Researcher: A tyrosine stands out at this site, on a target helix facing the binder's aromatic side chains. The target is an SGNH hydrolase-type esterase domain-containing protein from Bacteroidota, and the binder is a 64-residue minibinder.

Target sequence: MLVRFREDVINLKPKAVVILAGTNDIAENTGSYDPDFTFGNITSMVKLAQANNIKVVLASVLPASAFRWRTSVQDVPNKIMQLNERLKNYAREQKLVYLDYHSALKNDQNGLSEDMAPDGVHPTPAAYKIMASLAQEALRKVLK

Starting binder: MELFFAFAAFGEPAEADKAFDEFLEYYEKAMKMDKKERRKARKAFRKKMRKKFPNISFTPDVED

Predicted starting complex, target first:
Amino acid sequence: MLVRFREDVINLKPKAVVILAGTNDIAENTGSYDPDFTFGNITSMVKLAQANNIKVVLASVLPASAFRWRTSVQDVPNKIMQLNERLKNYAREQKLVYLDYHSALKNDQNGLSEDMAPDGVHPTPAAYKIMASLAQEALRKVLK
Amino acid sequence: MELFFAFAAFGEPAEADKAFDEFLEYYEKAMKMDKKERRKARKAFRKKMRKKFPNISFTPDVED
């Protein structure tokens, strides 16, 4: 994770970065989910970007009801909301622009509807268009 | 596998807007491809974007 962040962000020397991370961790794609480890990795990426004069937009993890390819992972909406609460508080404390995709996209079950994500996780082009519009608004706040 | 969503702008939001337009066009096509074609298209898209927007990178998806 941090190695890719250095290659894909730090080494490109951008003015700003939008960090959208945590879904793979909660889905256990890289091992058992450890909330403190995941949160620590995200905040380490923020600190690394700031140390390199890169402005940070911190995004919430997208809503999801379940991961259909790994049904052993349970309590998915709650795990996502718990991580997002920590990220929101961190952004407030560090005075970062918080890009709240979760609130903007969630349905009544705290997931994504089929028209936003056919598998409940991966956004459609229509959903990404909404996400891009919100990201552009957030970037204007940090690039001004 | 986790992919980061990263943007760079050289003082203007319009470069980010253009990069998003390129990403959306790519993504709409990529969703119609099989895995092998999609991997090739992703590699080509990232190479194109680094030339066109040297300080912008997209990590469009978490794939698994």
């Amino acid at each position: 994770m941090l190695v890719r962040f250095r290659e894909d962000v730090i080494n490109l020397k951008p003015k700003a970065v939008v960090i959208l991370a945590g879904t793979n961790d909660i889905a256990e794609n890289t091992g058992s989910y450890d909330p403190d480890f995941t949160f620590g990795n995200i905040t380490s990426m923020v600190k690394l970007a700031q140390a390199n004069n890169i402005k940070v937009v911190l995004a919430s993890v997208l809503p999801a009801s379940a991961f259909r390819w790994r049904t052993s992972v349970q309590d998915v909406p709650n795990k996502i909301m718990q991580l997002n609460e920590r990220l929101k508080n961190y952004a407030r404390e560090q005075k970062l622009v918080y890009l709240d995709y979760h609130s903007a996209l969630k349905n009544d079950q705290n997931g994504l509807s089929e028209d936003m994500a056919p598998d409940g996780v991966h956004p459609t082009p229509a959903a990404y268009k909404i996400m891009a519009s919100l990201a552009q608004e957030a970037l204007r706040k940090v690039l001004k | 596998m986790e992919l980061f969503f990263a943007f760079a702008a050289f003082g203007e939001p319009a470069e980010a807007d253009k990069a998003f337009d390129e990403f959306l066009e790519y993504y709409e096509k990529a969703m119609k491809m099989d895995k092998k074609e999609r991997r090739k298209a992703r590699k080509a898209f990232r190479k194109k974007m680094r030339k066109k927007f040297p300080n912008i990178s997209f990590t469009p998806d978490v794939e698994d």

How do they meet?

Modeller: The binder's first strand lies near target K15 and V18, while its first helix runs from P125 past that tyrosine, Y128, to R140. All structures and outcomes here are computed, with no affinity measured. Each step is compared with the template, the best design so far.

Researcher: Would F7->V, in the first strand, be preferred over the template?

Modeller: No, neither is predicted to bind better. The phenylalanine rests against target V18 and L139, whereas valine only grazes V17 and V18. Binder R46 also loses its salt bridge to target D8, at no evident cost.

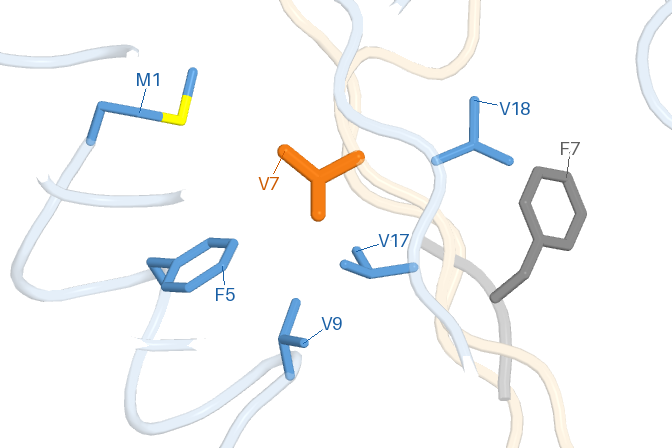
F7->V near target V17 and V18, with the old binder laid onto the new pose; old side chains are gray, new ones orange and target residues blue. Each close-up shows one of several predicted models, with close polar atoms joined by dashes; some don't hold up in repeat predictions, and the text doesn't count them.

Researcher: Would F7->D/A9->P/A14->P be expected to raise or lower binding?

Modeller: Lower it, most likely, and no reliable pose emerges. Aspartate puts a charge where the ring met hydrophobic target residues. The prolines remove backbone NH groups from strand position 9, which brushed target K15 and L143, and helix position 14, which had no steady contact. Any of these could be responsible.

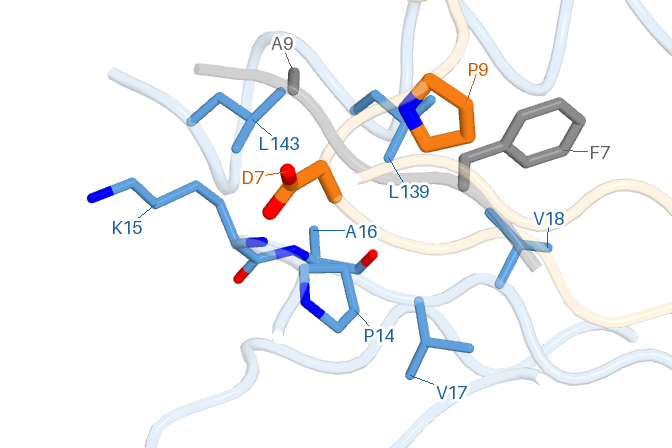
F7->D and A9->P, laid onto the earlier pose near target K15, V18, L139 and L143.

Researcher: With F5->W, in the loop before the strand, does the binder hold on any differently?

Modeller: Not really, by the prediction. The larger ring trades target V18 for Y128. Binder M1 gains a backbone hydrogen bond to target H122, and binder F4 reaches L62 and P123, but the rearrangement brings no net benefit.

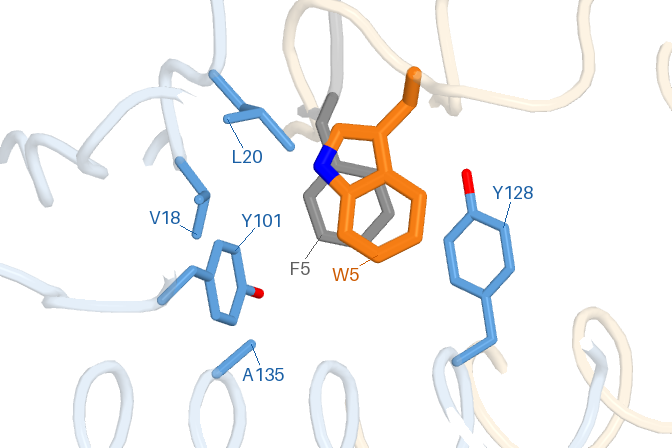
F5->W with target V18, L20 and Y128.

Researcher: In the model, does F23->V tighten or loosen the complex?

Modeller: Neither. Both side chains meet target Y128 from the first helix. Binder R46 loses its salt bridge, while new contacts include one between binder E12 and target K15. In this template, the ring appears dispensable.

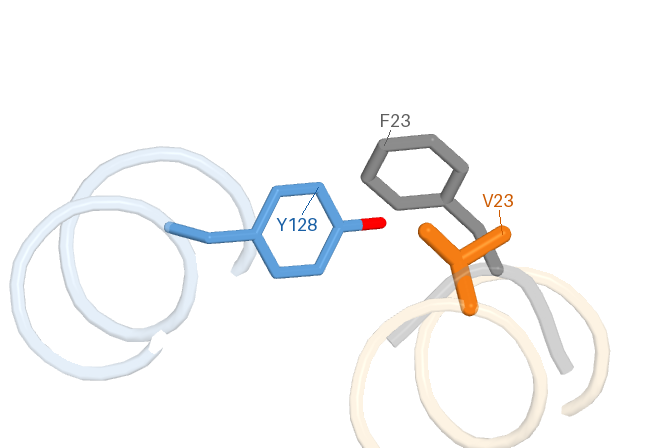
F23->V beside target Y128.

Researcher: Would F20->L, in the same helix, be preferred?

Modeller: No, the two are predicted to bind about equally. Phenylalanine covers target A132, A135, Q136 and L139; leucine keeps only Q136, and binder D17 loses its hydrogen bond to that glutamine. New contacts from binder F4 and A9 may compensate.

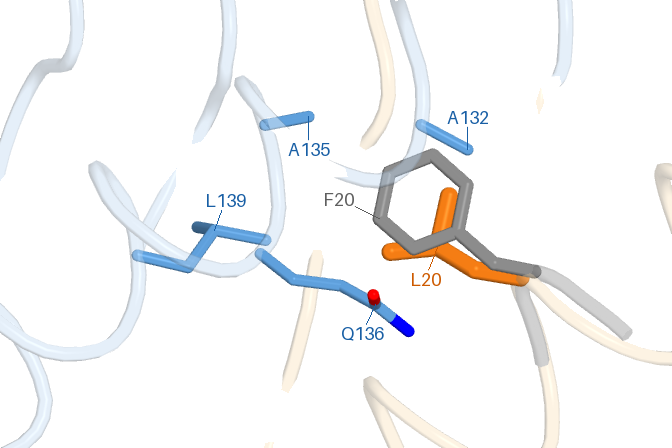
F20->L against target A132, A135, Q136 and L139.

Researcher: Should F10->Y, in the strand, raise or lower binding?

Modeller: Lower it, most likely. Phenylalanine leans on target K15, while tyrosine makes only glancing contact with K15 and L143. The added hydroxyl may make the ring harder to seat there.

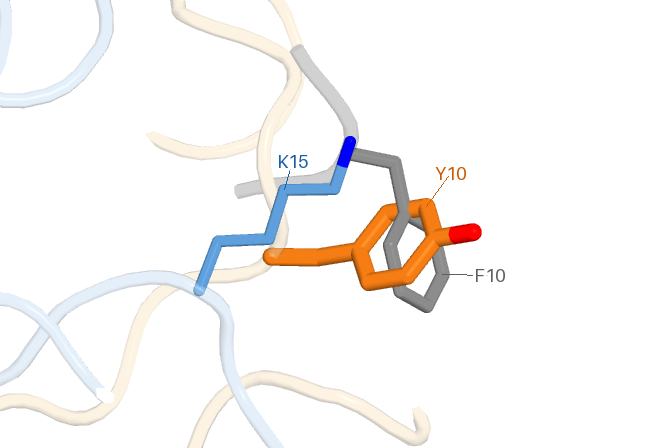
F10->Y beside target K15.

Researcher: Does D17->E/M31->K change the binder's hold?

Modeller: Yes, it is predicted to lose hold, with no dependable pose. In the first helix, D17 hydrogen-bonds to target Q136 and forms a salt bridge with R140, while M31 rests on P125. Glutamate keeps the charge but changes its reach, and lysine adds charge at a nonpolar contact. Their effects cannot be separated.

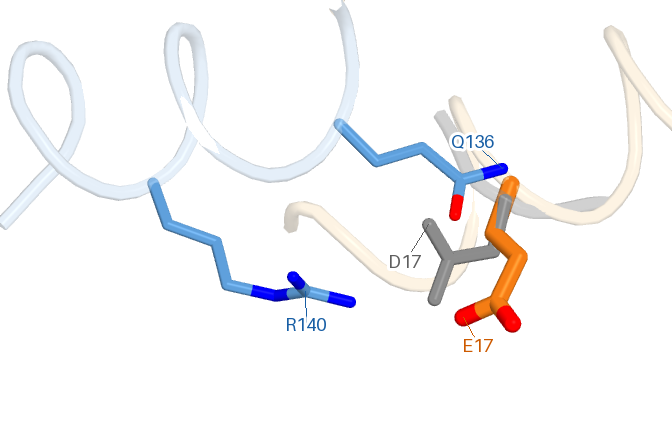
D17->E with target Q136 and R140.

Researcher: Does A6->G/A8->M, in the strand, tighten or loosen the modelled complex?

Modeller: It tightens the complex and becomes the template. A6 only skimmed target V9 and V18, but G6 forms a backbone hydrogen bond with L20. Position 8 moves from target P14 to V18, pairing backbones and adding side-chain contact. Binder E2 also gains a backbone hydrogen bond to target H122. The benefit plausibly comes from pairing with the target's strand, perhaps eased by glycine's small size, though neither substitution is isolated.

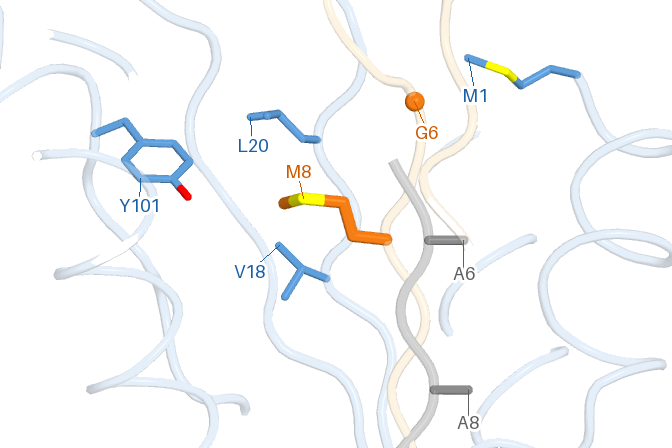
A6->G/A8->M near target V18 and L20, with the old binder laid onto the new pose.

Researcher: Would F5->E/P13->M/L24->Y be preferred over this template?

Modeller: Yes, it is predicted to bind better, and all three substitutions carry forward. Binder F5 had come to lie against target Y128. E5 instead nestles by target M1, L20 and A21, hydrogen-bonding to the backbone of G22, T23 and N24 and to the N24 side chain. Backbone NH groups suit a carboxylate, which may offset the like charge of nearby target D25.

In the helix, P13 touched target L143 alone, while M13 also reaches Q136, L139 and R140. Y24 keeps leucine's contacts with Y128 and K129 and adds P125. Binder E12 loses its salt bridge to target K15. The credit belongs to the set.

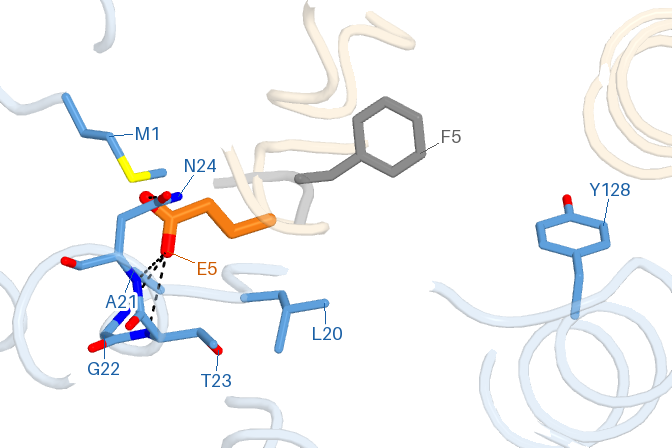
F5->E with target G22, T23, N24 and Y128.

Researcher: Would Y24->P be expected to raise or lower binding?

Modeller: Lower it, and by a lot. Proline keeps target Y128 but gives up P125 and K129, and binder Y27 loses its hydrogen bond to the backbone of target P123. A proline in mid-helix probably distorts the helix as well as shrinking the contact.

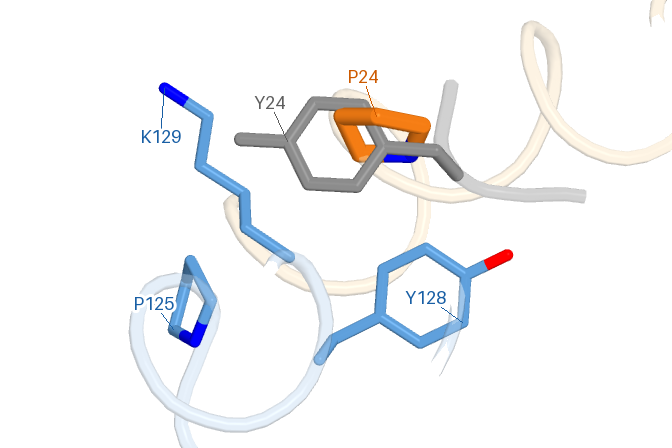
Y24->P with target P125, Y128 and K129.

Researcher: With A16->Q/F20->E in that helix, does the hold change?

Modeller: Yes, the predicted hold is far weaker, and the binder finds no convincing placement. A16 was just within reach of target L139, and F20 covered the patch from A132 to L139. Burying a carboxylate on that largely nonpolar surface would be costly, though the bulkier glutamine may contribute.

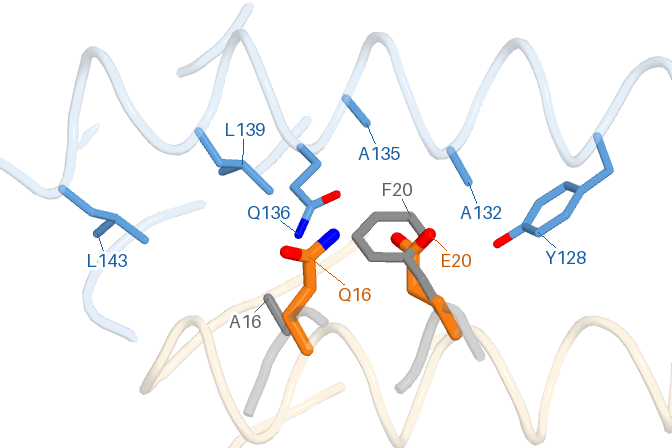
A16->Q/F20->E near target A132, A135, Q136 and L139.

Researcher: Does E5->I/F20->K tighten or loosen the modelled complex?

Modeller: It loosens it greatly, leaving no trustworthy pose. Isoleucine cannot reproduce the glutamate's hydrogen bonds with target G22, T23 and N24, and lysine brings charge to the patch around A135 and L139. Either could explain the loss.

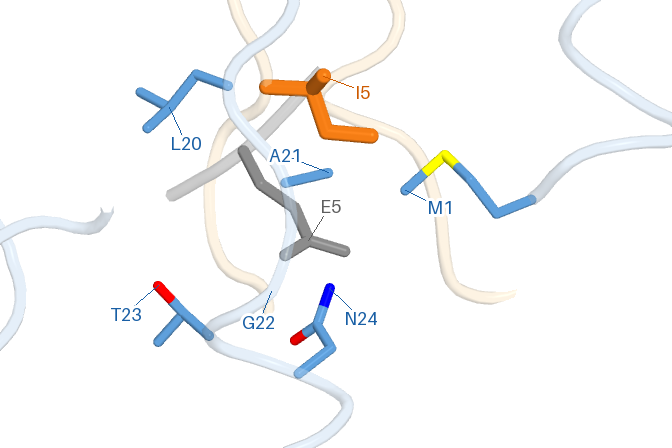
E5->I beside target G22, T23 and N24.

Researcher: Would F7->P be preferred?

Modeller: No, predicted binding is about the same. In this template, binder F7 sits among target M1, F5, V9, I19 and M45. Proline retains only M1 and V9, and binder L3 loses a contact with target F67. The contacts do not explain why this is tolerated.

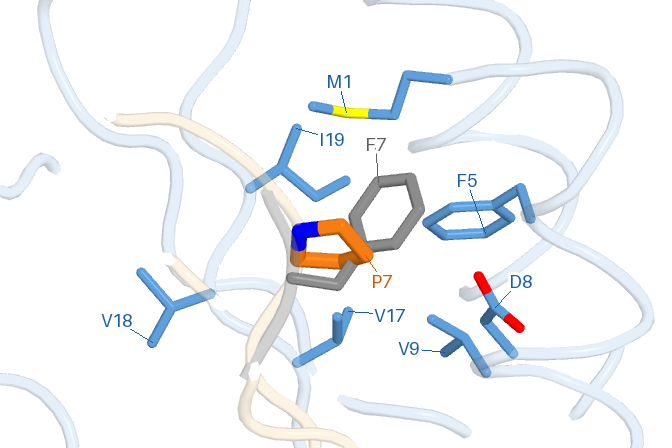
F7->P with target M1, F5, V9 and I19.

Researcher: Should E28->S, in the first helix, raise or lower binding?

Modeller: It would likely leave binding unchanged. Both residues touch target P125, which suggests that this contact needs neither the charge nor the length of glutamate.

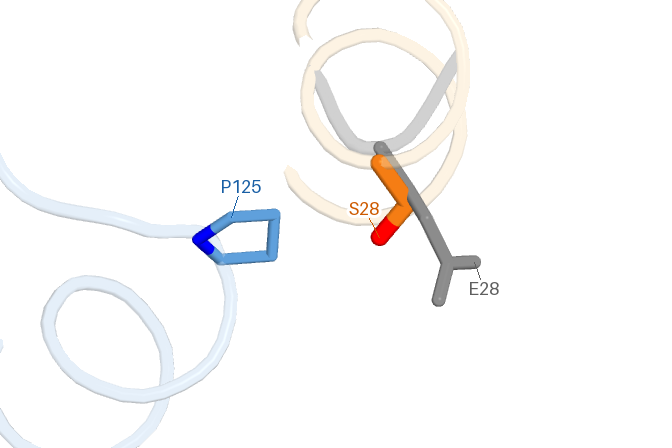
E28->S beside target P125.

Researcher: Does M1->Q/M8->A alter the hold?

Modeller: Not really, in the model. At the binder's tip, glutamine keeps methionine's backbone hydrogen bond to target N29 and its contact with W69, but loses H122. A8 gives up side-chain contact with target V18 while preserving the backbone bond. That suggests the pairing matters more than the methionine at position 8.

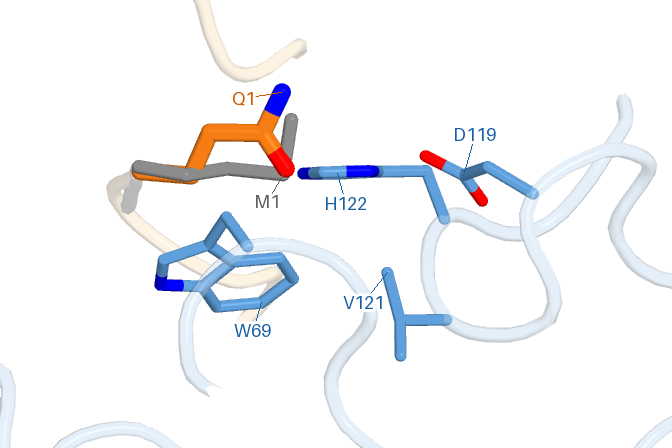
M1->Q near target W69 and H122.

Researcher: Does A9->W, in the strand, tighten or loosen the modelled complex?

Modeller: It loosens it sharply. Alanine fits against target P14 and V17. Tryptophan keeps these and adds V9 and L12, but binder S57, in the second strand, loses its hydrogen bond to the backbone of target D8. The bulky ring may wedge the partners apart despite touching more.

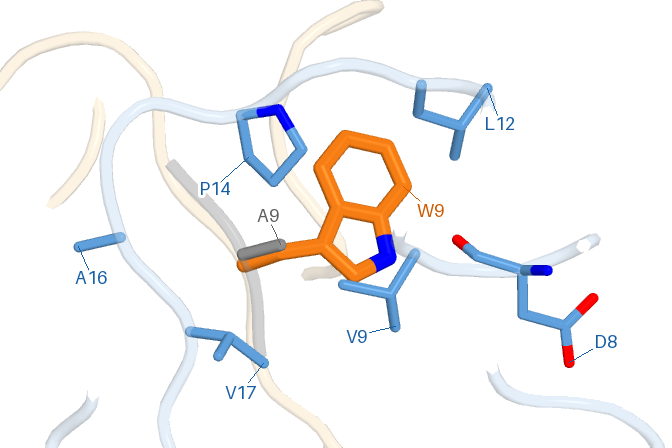
A9->W among target D8, V9, L12, P14 and V17.

Researcher: Would F7->V be preferred over the present template?

Modeller: Yes, it is predicted to bind better and is carried forward. Valine keeps target M1, F5, V9 and I19, exchanging M45 for V17. Binder L3, F4 and E5 gain contacts with target H122, Y128 and G22 respectively, while binder M1 and E2 lose their backbone hydrogen bonds to the target. Valine is hydrophobic and favors strands, so it may suit the paired strand. That pairing was absent when the same substitution made no difference.

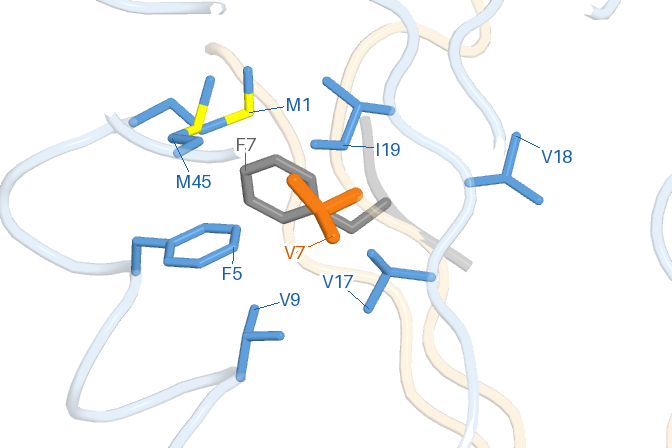
F7->V among target M1, F5, V9, V17 and I19, with the old binder laid onto the new pose.

Researcher: Would F23->L be expected to raise or lower binding?

Modeller: Lower it, most likely. Leucine still meets target Y128, but binder F4 loses that tyrosine, while binder M31 gains target T124. The ring may help organize the aromatic residues here. Since valine was tolerated in the starting design, any such role would depend on the template.

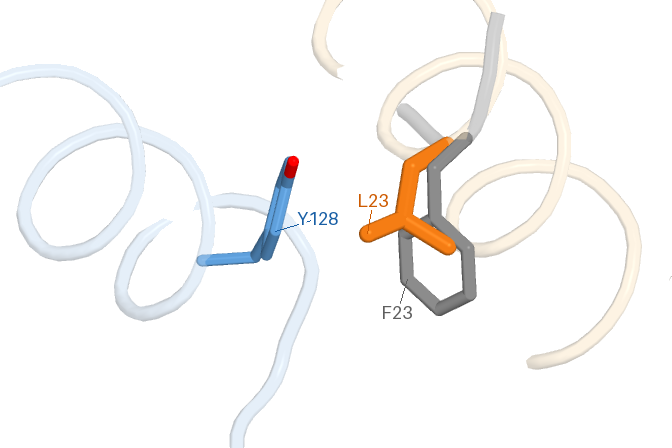
F23->L beside target Y128.

Researcher: Which design comes out best overall?

Modeller: The one carrying F5->E/A6->G/F7->V/A8->M/P13->M/L24->Y. It is predicted to bind far better than the start, with a confidently modelled interface.

Its sequence: MELFEGVMAFGEMAEADKAFDEFYEYYEKAMKMDKKERRKARKAFRKKMRKKFPNISFTPDVED

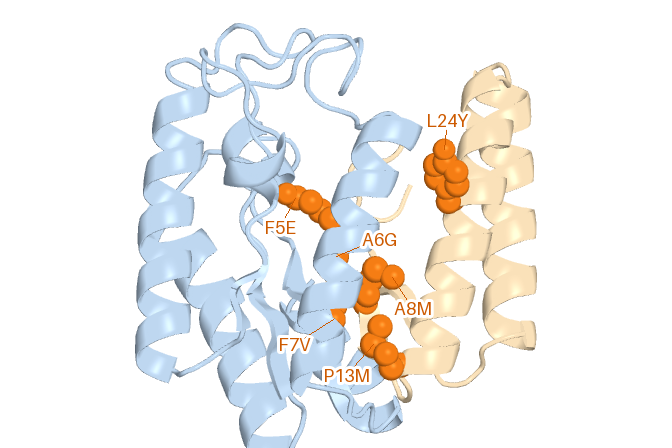
The whole final complex, with the target pale blue, the binder pale orange and side chains that differ from the start as orange spheres.

Researcher: What does this target want from a binder?

Modeller: The predictions favor a strand that pairs backbones with the target, through binder positions 6, 8 and 10 against target L20, V18 and K15 to A16. Along it, they favor glycine at 6, valine at 7 facing the hydrophobic patch around target V9 and I19, a small residue at 9 and phenylalanine at 10. Position 8 accepts alanine or methionine. Just before the strand, glutamate at 5 supplies hydrogen bonds to the target loop and helix start at G22 to N24.

On the binder's helix, the favored design has methionine at 13 by target L139 and L143, aspartate at 17 for Q136 and R140, and a hydrophobic residue at 20 over A132 to L139. Aromatic F23, Y24 and Y27 gather around target Y128, with M31 on P125. Positions 1 and 28 appear more forgiving.

The predictions argue against proline at 24, tryptophan at 9, tyrosine at 10 and, in the final template, leucine at 23. Charge at 7, 20 or 31 also looks unfavorable, though it appears only alongside other substitutions. More contact does not always help, and a substitution that is neutral in one template can matter in another.